Target, a transposase IS4-like domain-containing protein from Gammaproteobacteria: MRGSASTCISRRAKEVEVSFKTKNRGAIQHLAIDATGLKVYGEGEWKVKKHGTDGKRRVWRKLHIAVDTSTHEIVAAELSLSNVTDAEVLPNLLKQTRRKIIEISGDGAYDTRNCHDAIRIKRAFPLIPPREGAAFWEEGHPRNLAVVCQKLYGSNNKWKKRYGYHKRSLSETAMYRVKQLLGGKLSLRNYNAQVGESYAMIKALNKLTGLGMPETQYVV

Starting design, a 91-residue minibinder: MAEIIEALLEVFAEEGFSPEFLFQLQTGRFSISELEKLLEKIREIPDDGDREKVLDLFRAYRKAIATGGSDDDRLKALQKFLSFFKEVSNR

Structure prediction before any mutation:
């Protein structure tokens, strides 16, 4: 009998040794981490599940990505089932590159001990806002500064700007461009095939990035 | 370099910062109470430009600690932060 632990491990694309080739080999000044949902089409079920009219559930995968905001290259990725948390995947994303990383940003889904530990082990600086209502951790923990800032200044917008999180607009632009180019769908039905499909899309996006695609849009 | 940092820390001790804060600056591991005191003091800086520069220098110092820069890089970042923060506090 295959155990339930084996089933949980298979929810992630852990077995594929992946190194996404990038044009740059130097230090990564700012790495943005996020996840995006990809729809999986089934025969006949796509139309029904899209609106939920017959009670059947939509099938989604998460594509977790790490983007160099300076080059827009995707440095790391992992496909998972939708019930895998964003925070669970961050350590493996960071292991996919041996390049030095100076700063790592993500949204509040990454405000966990596991993620902060992984970033510290990678010797990078975290730019992760605390979750709403966040508690302090043990005395001396570097993450406590973000919680003090949140408590003293209140608004996430003021806090984000004052403590360097304004760089998130560059991260959001890079992430938006990647998500748009992915198209939001997986066409293959088998999960292992979906992993291959996802990684092929990422390799293609990195090749397009090397051809000089625009990096920003005008912001009023 | 270490001697310059110790001289700056002694000035801050004379200005009422605790020995715990001074040790925490060397390690980068701050207690919650000292973080609150520090951020309140920075909040009280009236000039927006000065306040943002202090915050930028503090972040650069914390980034140097986190990224494992050379001893010189970490000490330079700490020295810049302490020197400017002292300068602004005397205005």
């Amino acid at each position: 009998m295959r155990g339930s632990a084996s089933t949980c491990i298979s929810r992630r694309a852990k077995e594929v040794e992946v190194s996404f080739k990038t044009k740059n080999r130097g230090a990564i000044q700012h790495l943005a981490i996020d996840a995006t949902g990809l729809k999986v089409y089934g025969e006949g079920e796509w139309k029904v599940k899209k609106h939920g009219t017959d009670g059947k559930r939509r099938v989604w995968r998460k594509l977790h990505i790490a983007v160099d905001t300076s080059t827009h290259e995707i440095v790391a990725a992992e496909l998972s089932l939708s019930n895998v948390t964003d925070a669970e995947v961050l350590p493996n994303l960071l292991k996919q590159t041996r390049r030095k990383i100076i700063e790592i940003s993500g949204d509040g889904a990454y405000d966990t001990r596991n993620c902060h530990d992984a970033i510290r082990i990678k010797r990078a600086f975290p730019l992760i806002p605390p979750r709403e209502g966040a508690a302090f951790w043990e005395e001396g923990h570097p993450r406590n500064l973000a919680v003090v800032c949140q408590k003293l200044y209140g608004s996430n917008n003021k806090w984000k700007k004052r403590y360097g999180y304004h760089k998130r607009s560059l991260s959001e632009t890079a992430m938006y461009r990647v998500k748009q180019l992915l198209g939001g769908k997986l066409s293959l039905r088998n999960y292992n095939a979906q992993v291959g499909e996802s990684y092929a899309m990422i390799k293609a996006l990195n090749k397009l990035t090397g051809l000089g695609m625009p990096e920003t849009q005008y912001v009023v | 370099m270490a001697e310059i940092i110790e001289a700056l820390l002694e000035v801050f001790a004379e200005e009422g910062f605790s020995p715990e804060f001074l040790f925490q600056l060397q390690t980068g591991r701050f207690s919650i109470s000292e973080l609150e005191k520090l951020l309140e003091k920075i909040r009280e800086i009236p000039d927006d430009g000065d306040r943002e520069k202090v915050l930028d220098l503090f972040r650069a110092y914390r980034k140097a600690i986190a990224t494992g820069g050379s001893d010189d890089d970490r000490l330079k970042a700490l020295q810049k932060f302490l020197s400017f923060f002292k300068e602004v506090s005397n205005r």

The binder lays helices 3 and 4 against a largely hydrophobic site. The target's helical Leu145, Val148, Cys149 and Leu152 face helix 3, while a strand and nearby loop presenting Phe125, Glu103 and Ile102 face helix 4. The binder loop before helix 3 meets the target's Gly140. Every residue numbered 100 or above belongs to the target, and lower numbers belong to the binder.

All structures here are predicted, and each verdict on binding is computed from them rather than measured. Each trial is compared with the reference, the best design up to that point.

Trial 1 makes D48E and F58L, both in helix 4, and the result is expected to be a stronger binder. Asp48 has no steady partner, whereas the longer Glu48 reaches a salt bridge with the target's Lys158. Leu58 keeps the phenylalanine's contact with Leu145 using less bulk. The binder also shifts, bringing Ile42 and Arg43 against Leu152, so the gain cannot be assigned to one change. This design becomes the reference.

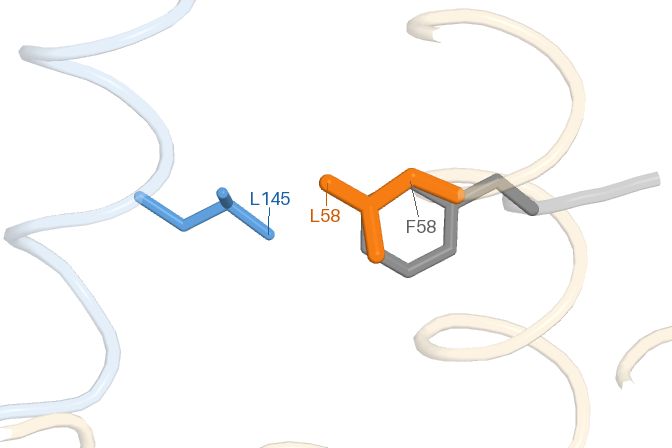
F58L beside Leu145, with the old side chain gray, the new one orange and the target's residues blue. In every panel, a dashed line is a polar contact in that particular model; some don't hold up in repeat predictions, and the text doesn't count them.

Trial 2 tries L55N and L58I in helix 4, giving what is expected to be a weaker binder. Asn55 still lies against Leu152 and Tyr153, adding packing and a backbone hydrogen bond with Cys149. Ile58 touches Cys149 as well as Leu145. A polar amide may suit this greasy patch poorly despite the added contacts, and the branched isoleucine may fit the helix less well.

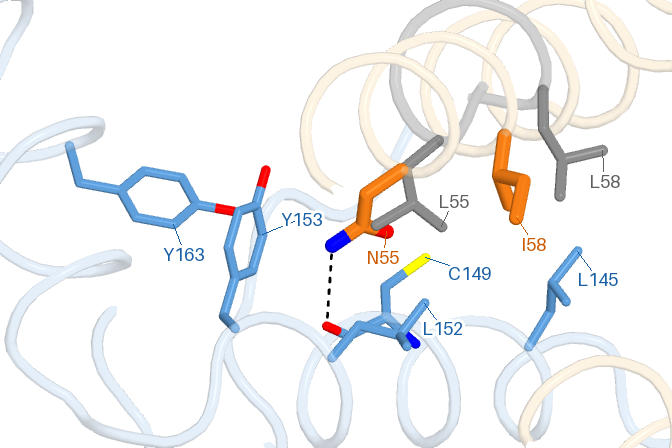
L55N and L58I among the target's Leu145, Cys149, Leu152, Tyr153 and Tyr163.

With L58D and G68T, trial 3 is expected to bind far more weakly. Asp58 gives up Leu145 and only grazes Tyr163, while Leu39 and Ile42 come off Leu152. In the loop after helix 4, Thr68 loses glycine's faint contact with Arg123. Putting a charge where leucine met a hydrophobic partner is a plausible cause, though the loop change may contribute.

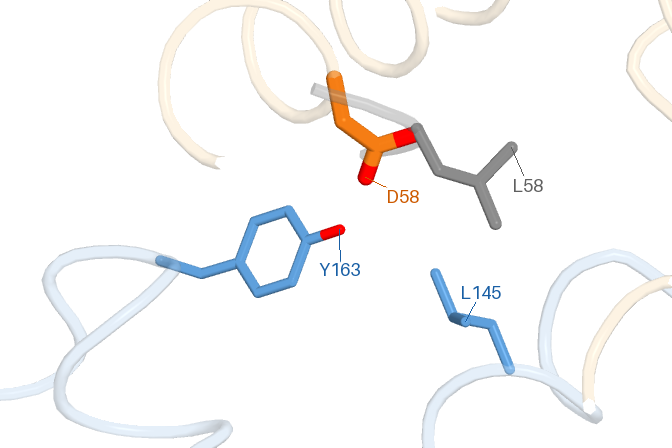
L58D with the target's Leu145 and Tyr163.

Trial 4 pairs E48S with G68I, and a much weaker binder is predicted. Ser48 is short and uncharged, so the Lys158 salt bridge disappears. Ile68 packs against Arg123, but Leu58 leaves Leu145. Both the missing charge pair and the loss of glycine's flexibility could matter.

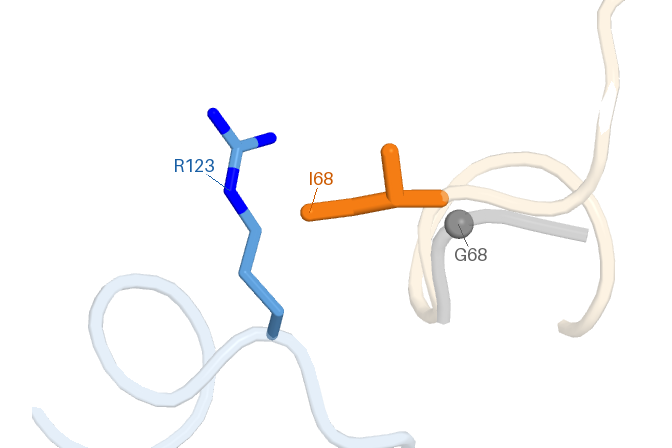
G68I next to the target's Arg123.

Trial 5 introduces I32P near the start of helix 3 and R62N in helix 4, and is expected to give a stronger binder. Pro32 keeps isoleucine's contact with Phe136 but loses those with Glu139; proline is generally comfortable in a helix's first turn. Asn62 packs on Phe125 and Leu145 as arginine did and adds a hydrogen bond to the backbone of Pro142, so a short, neutral side chain may suit this spot better. Elsewhere, Glu36 gains a salt bridge with Lys151. Both changes join those of trial 1 in the new reference.

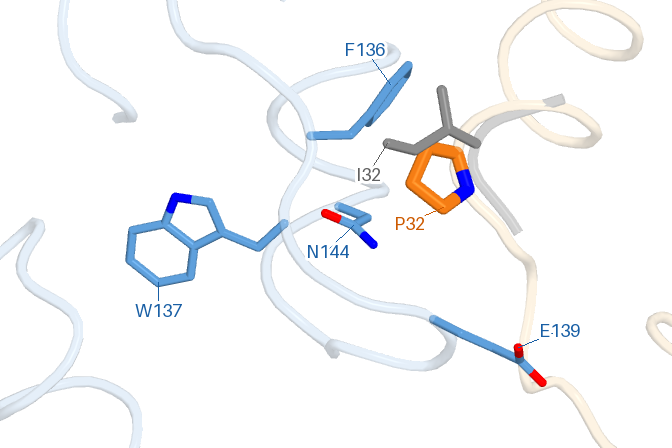
I32P near the target's Phe136, Trp137, Glu139 and Asn144.

Trial 6, E48D with L55I in helix 4, is expected to be a weaker binder. Asp48 retains the charge but no longer pairs with Lys158, which suggests that glutamate's extra length matters. Ile55 contacts Leu152 just as leucine does. The salt bridge is the visible loss, although a cost from isoleucine cannot be excluded.

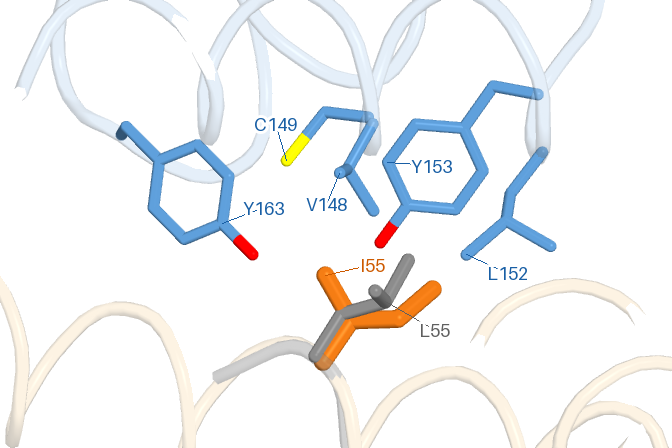
L55I with the target's Val148, Cys149, Leu152, Tyr153 and Tyr163.

In trial 7, R43K in helix 3 and T67I in helix 4 leave predicted binding about the same. Lys43 stays on Leu152 without arginine's hydrogen bond to the Lys151 backbone. Ile67 preserves threonine's packing on Ile102 and Ala124 and its bond to Lys100, which comes from the binder's main chain. The threonine hydroxyl therefore seems dispensable. The reference stays.

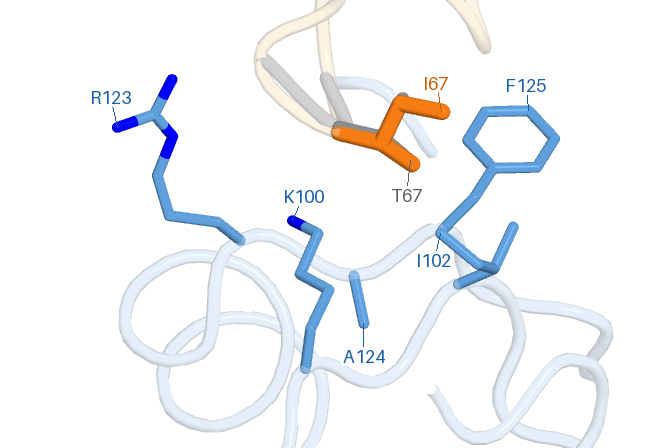
T67I among the target's Lys100, Ile102, Arg123, Ala124 and Phe125.

Trial 8 combines F30E, in the loop before helix 3, with I42L in that helix, and is expected to bind about as well as the reference. Residue 30 bonds to Gly140 backbone to backbone, which glutamate does as readily as phenylalanine. Leu42 takes over isoleucine's contact with Leu152. Arg29 gains a salt bridge with Edge-loop residue Glu139, while Leu55 and Asn62 lose some packing. Neither change is kept.

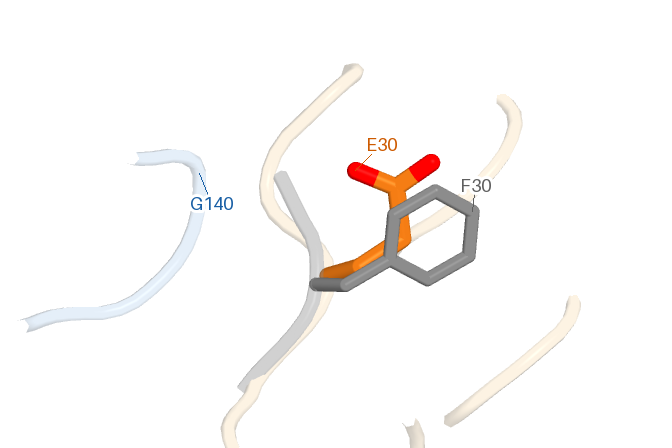
F30E beside the target's Gly140.

L35I in helix 3 and I65R in helix 4 make trial 9, which is expected to be a weaker binder. Ile35 holds Phe136 and Asn144 but misses Val148, and the Glu36–Lys151 salt bridge is lost. Residue 65 has no steady target contact as either isoleucine or arginine, so any effect there is probably indirect. Leucine's branch, farther from the backbone, may fit position 35 better.

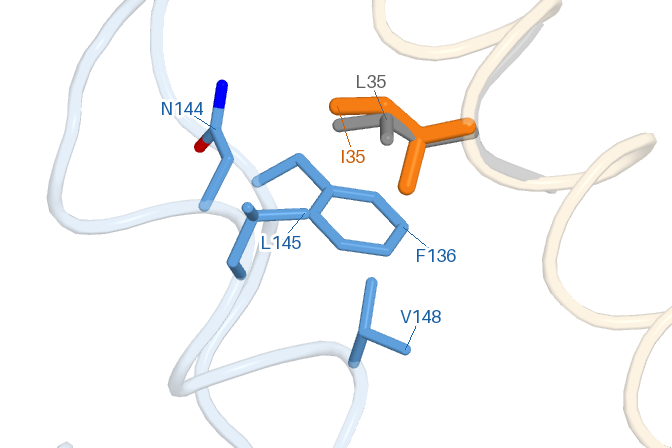
L35I against the target's Phe136, Asn144, Leu145 and Val148.

Trial 10 places R51K and R59F in helix 4, with essentially no change in expected binding. Lys51, like arginine, just brushes Tyr153. Arg59 pairs with Glu103 and lies on Phe125 and Tyr163; Phe59 keeps Tyr163 and turns to Leu145, Ala146, Cys149 and Trp159. This hydrophobic packing may offset the lost salt bridges, which include Glu36–Lys151. The reference is retained.

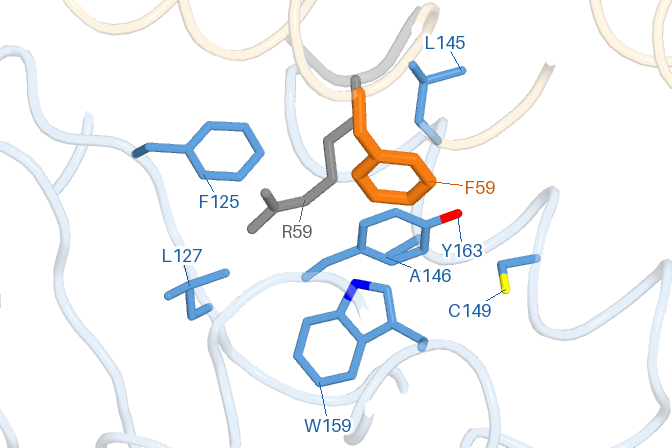
R59F with the target's Phe125, Leu127, Leu145, Ala146, Cys149, Trp159 and Tyr163.

Trial 11 makes L35V in helix 3 and D56V in helix 4, and is expected to be a far weaker binder. No reliable bound arrangement emerges, so only the old contacts can guide interpretation. Valine is shorter than the leucine spanning Phe136, Asn144 and Val148. Nor can it reproduce Asp56's salt bridge with Arg162 or hydrogen bond with Tyr163.

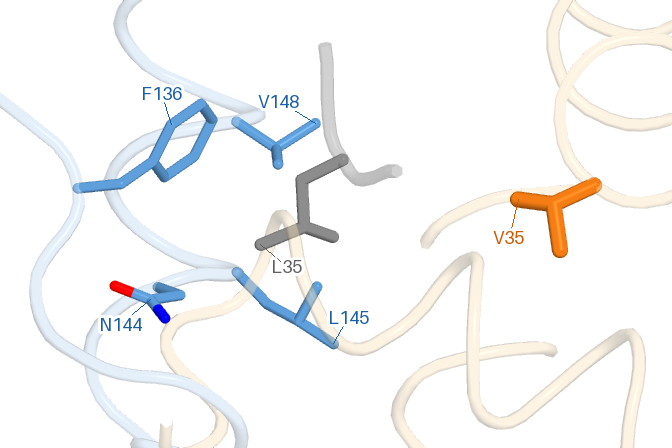
L35V laid onto the reference's pose, with the target's Phe136, Asn144, Leu145 and Val148.

Weaker binding is predicted for trial 12, which puts A66I and T67E at the end of helix 4. Ile66 adds Pro142 to alanine's contact with Phe125. Glu67 loses the Lys100 bond and the packing on Ala124, only skimming Ile102 and Arg123, and Lys63 parts from Glu103. Since isoleucine is tolerated at 67, a charge may be unwelcome there, or the bulkier Ile66 may push the helix away.

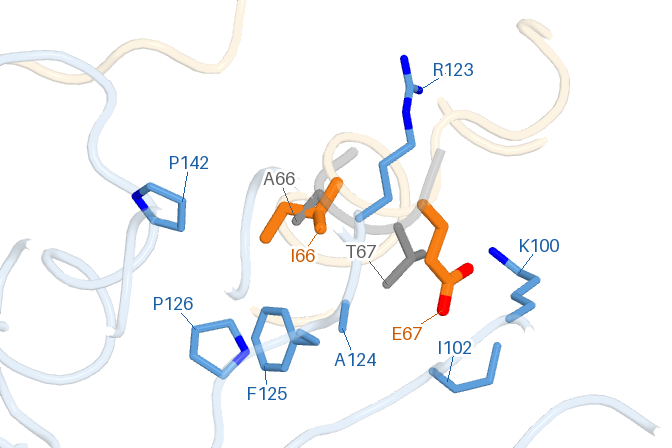
A66I and T67E with the target's Lys100, Ile102, Arg123, Ala124, Phe125, Pro126 and Pro142.

Trial 13 alters helix 3 with E36S and R43W, and the outcome is expected to be a much weaker binder. The complex is too uncertain to read new contacts. Serine lacks the reach and charge with which Glu36 meets Phe136 and Lys151. Tryptophan may be too bulky where the flexible Arg43 lies on Leu152 and bonds to the Lys151 backbone.

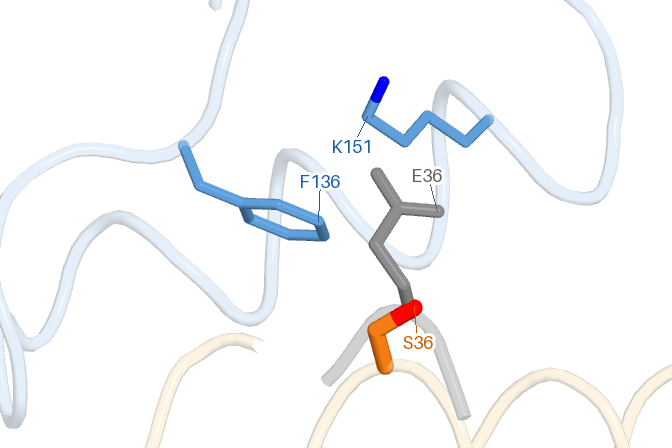
E36S laid onto the reference's pose, beside the target's Phe136 and Lys151.

For trial 14, P32M in helix 3 and K63W in helix 4, predicted binding falls sharply. Again the binder has no dependable placement. Methionine replaces the compact proline on Phe136. Tryptophan removes Lys63's salt bridge with Glu103 and could crowd Phe125, where the slender lysine rests. Either change might be responsible.

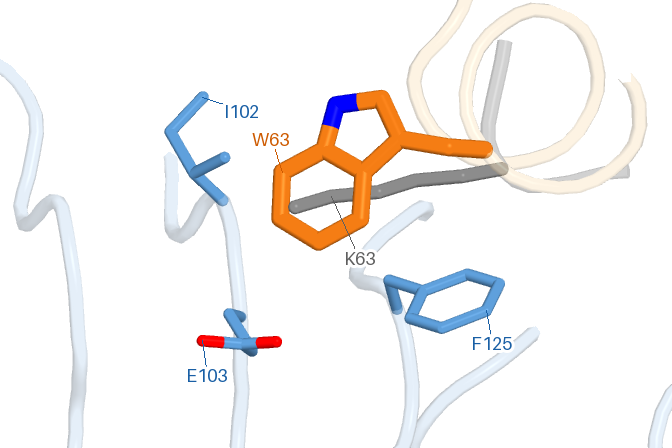
K63W near the target's Ile102, Glu103 and Phe125.

Trial 15 combines L35I in helix 3 with the loop change G68V, and is expected to be a weaker binder. Ile35 again misses Val148, and Glu36 again loses Lys151. The repeat of trial 9's pattern with a different partner points toward L35I. Val68 packs on Arg123, which glycine hardly reaches, without rescuing the design.

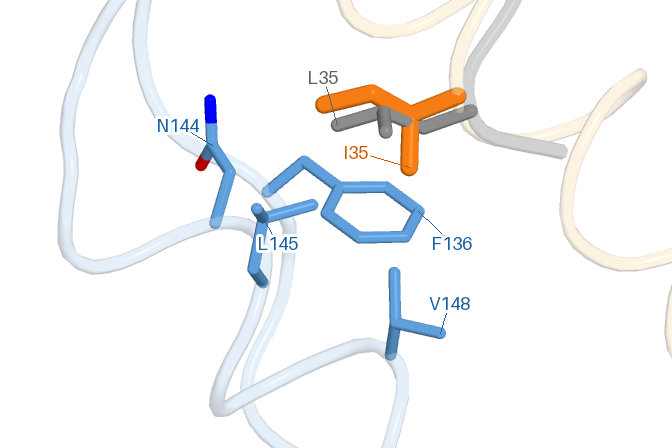
L35I with the target's Phe136, Asn144, Leu145 and Val148.

Trial 16 carries F30R in the loop and R43Q in helix 3; a far weaker binder is expected. Arg30 loses the backbone bond to Gly140 and only grazes it and Glu139. Gln43 keeps Leu152 but drops the bond to Lys151, while Pro32, Leu35 and Glu36 each lose contacts. Lysine drops that same bond in trial 7 at no apparent cost, so the displaced loop or the loss of positive charge at 43 is a likelier explanation.

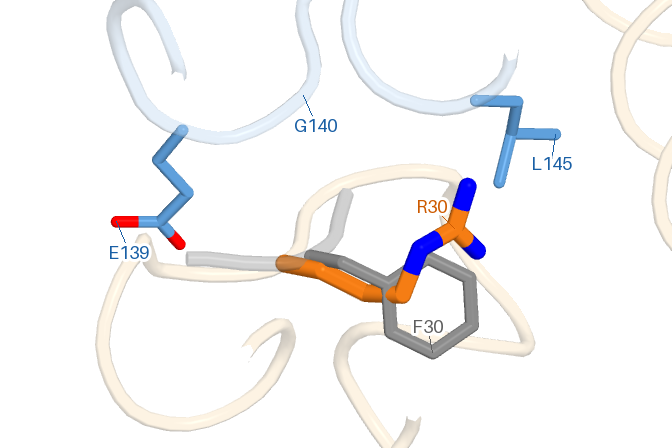
F30R near the target's Glu139, Gly140 and Leu145.

Trial 17, with R51F and R59Q in helix 4, is also expected to be a much weaker binder. Phe51 packs on Leu152 and Tyr153, where arginine makes little contact. Gln59 stays on Phe125 and Tyr163 but loses the Glu103 salt bridge, apparently without the compensating packing of Phe59. Glu36 and Arg43 also lose their bonds to Lys151, perhaps because the new ring at 51 disturbs helix 3.

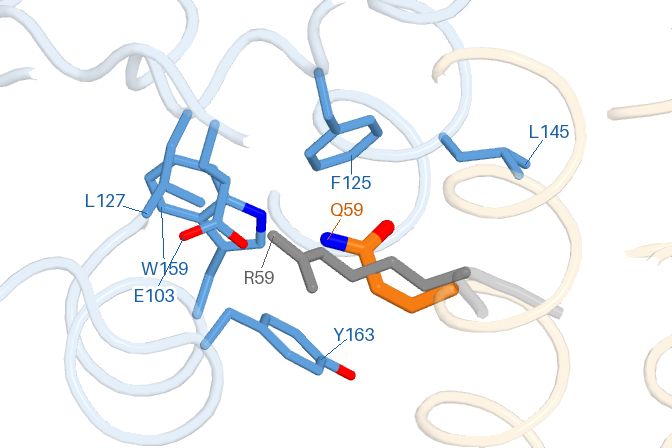
R59Q among the target's Glu103, Phe125, Leu127, Leu145, Trp159 and Tyr163.

Trial 18 joins the loop change F30E to E52L in helix 4, and expected binding is about unchanged. Glu30 again preserves the Gly140 bond, with Arg29 pairing with Glu139. Leu52 trades glutamate's salt bridges to Lys158 and Arg162 for packing against those residues and Tyr153, plausibly an even exchange. The reference stands.

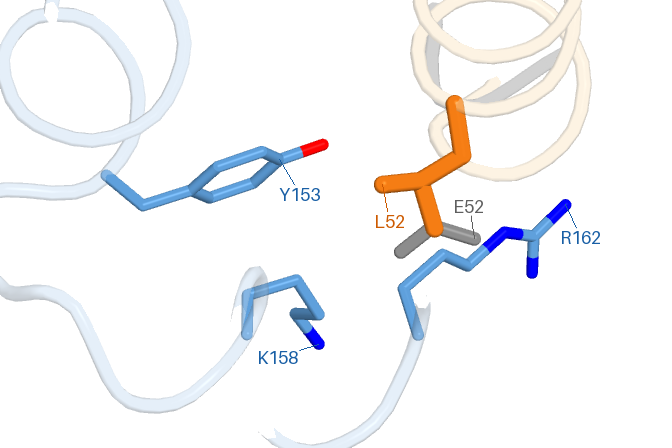
E52L with the target's Tyr153, Lys158 and Arg162.

The best design overall comes from trial 5 and carries I32P, D48E, F58L and R62N. It is expected to be a far stronger binder than the start, and its interface is predicted with confidence.

Final design: MAEIIEALLEVFAEEGFSPEFLFQLQTGRFSPSELEKLLEKIREIPDEGDREKVLDLLRAYNKAIATGGSDDDRLKALQKFLSFFKEVSNR

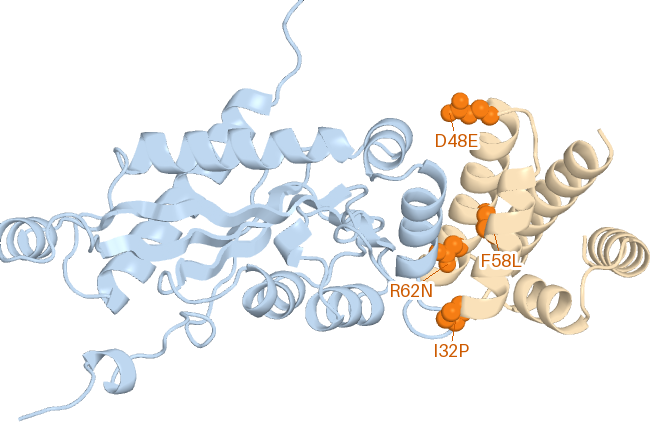
The whole final complex, with the target pale blue, the binder pale orange and side chains that differ from the start as orange spheres.

The predictions favor hydrophobic coverage of the target's Phe136, Leu145, Val148 and Leu152, supplied by Pro32, leucines at 35, 39, 55 and 58, and isoleucine or leucine at 42. Around this they favor matched charges: the long Glu48 for Lys158, Asp56 for Arg162 and Lys63 for Glu103, with arginine or lysine lying on Leu152 at 43. Asn62 suits the spot by Phe125 and the Pro142 backbone. Positions 30 and 67 should preserve their main-chain bonds to Gly140 and Lys100, as Phe or Glu does at 30 and Thr or Ile at 67. At 52 and 59, a salt bridge appears replaceable when new hydrophobic packing compensates.

Because changes come in pairs, the cautions are inferences. The predictions disfavor β-branched residues at 35 and in place of Gly68, polar or charged residues at 55 and 58, shorter side chains at 36 and 48, tryptophan at 43 or 63, arginine at 30, glutamine at 59 and glutamate at 67.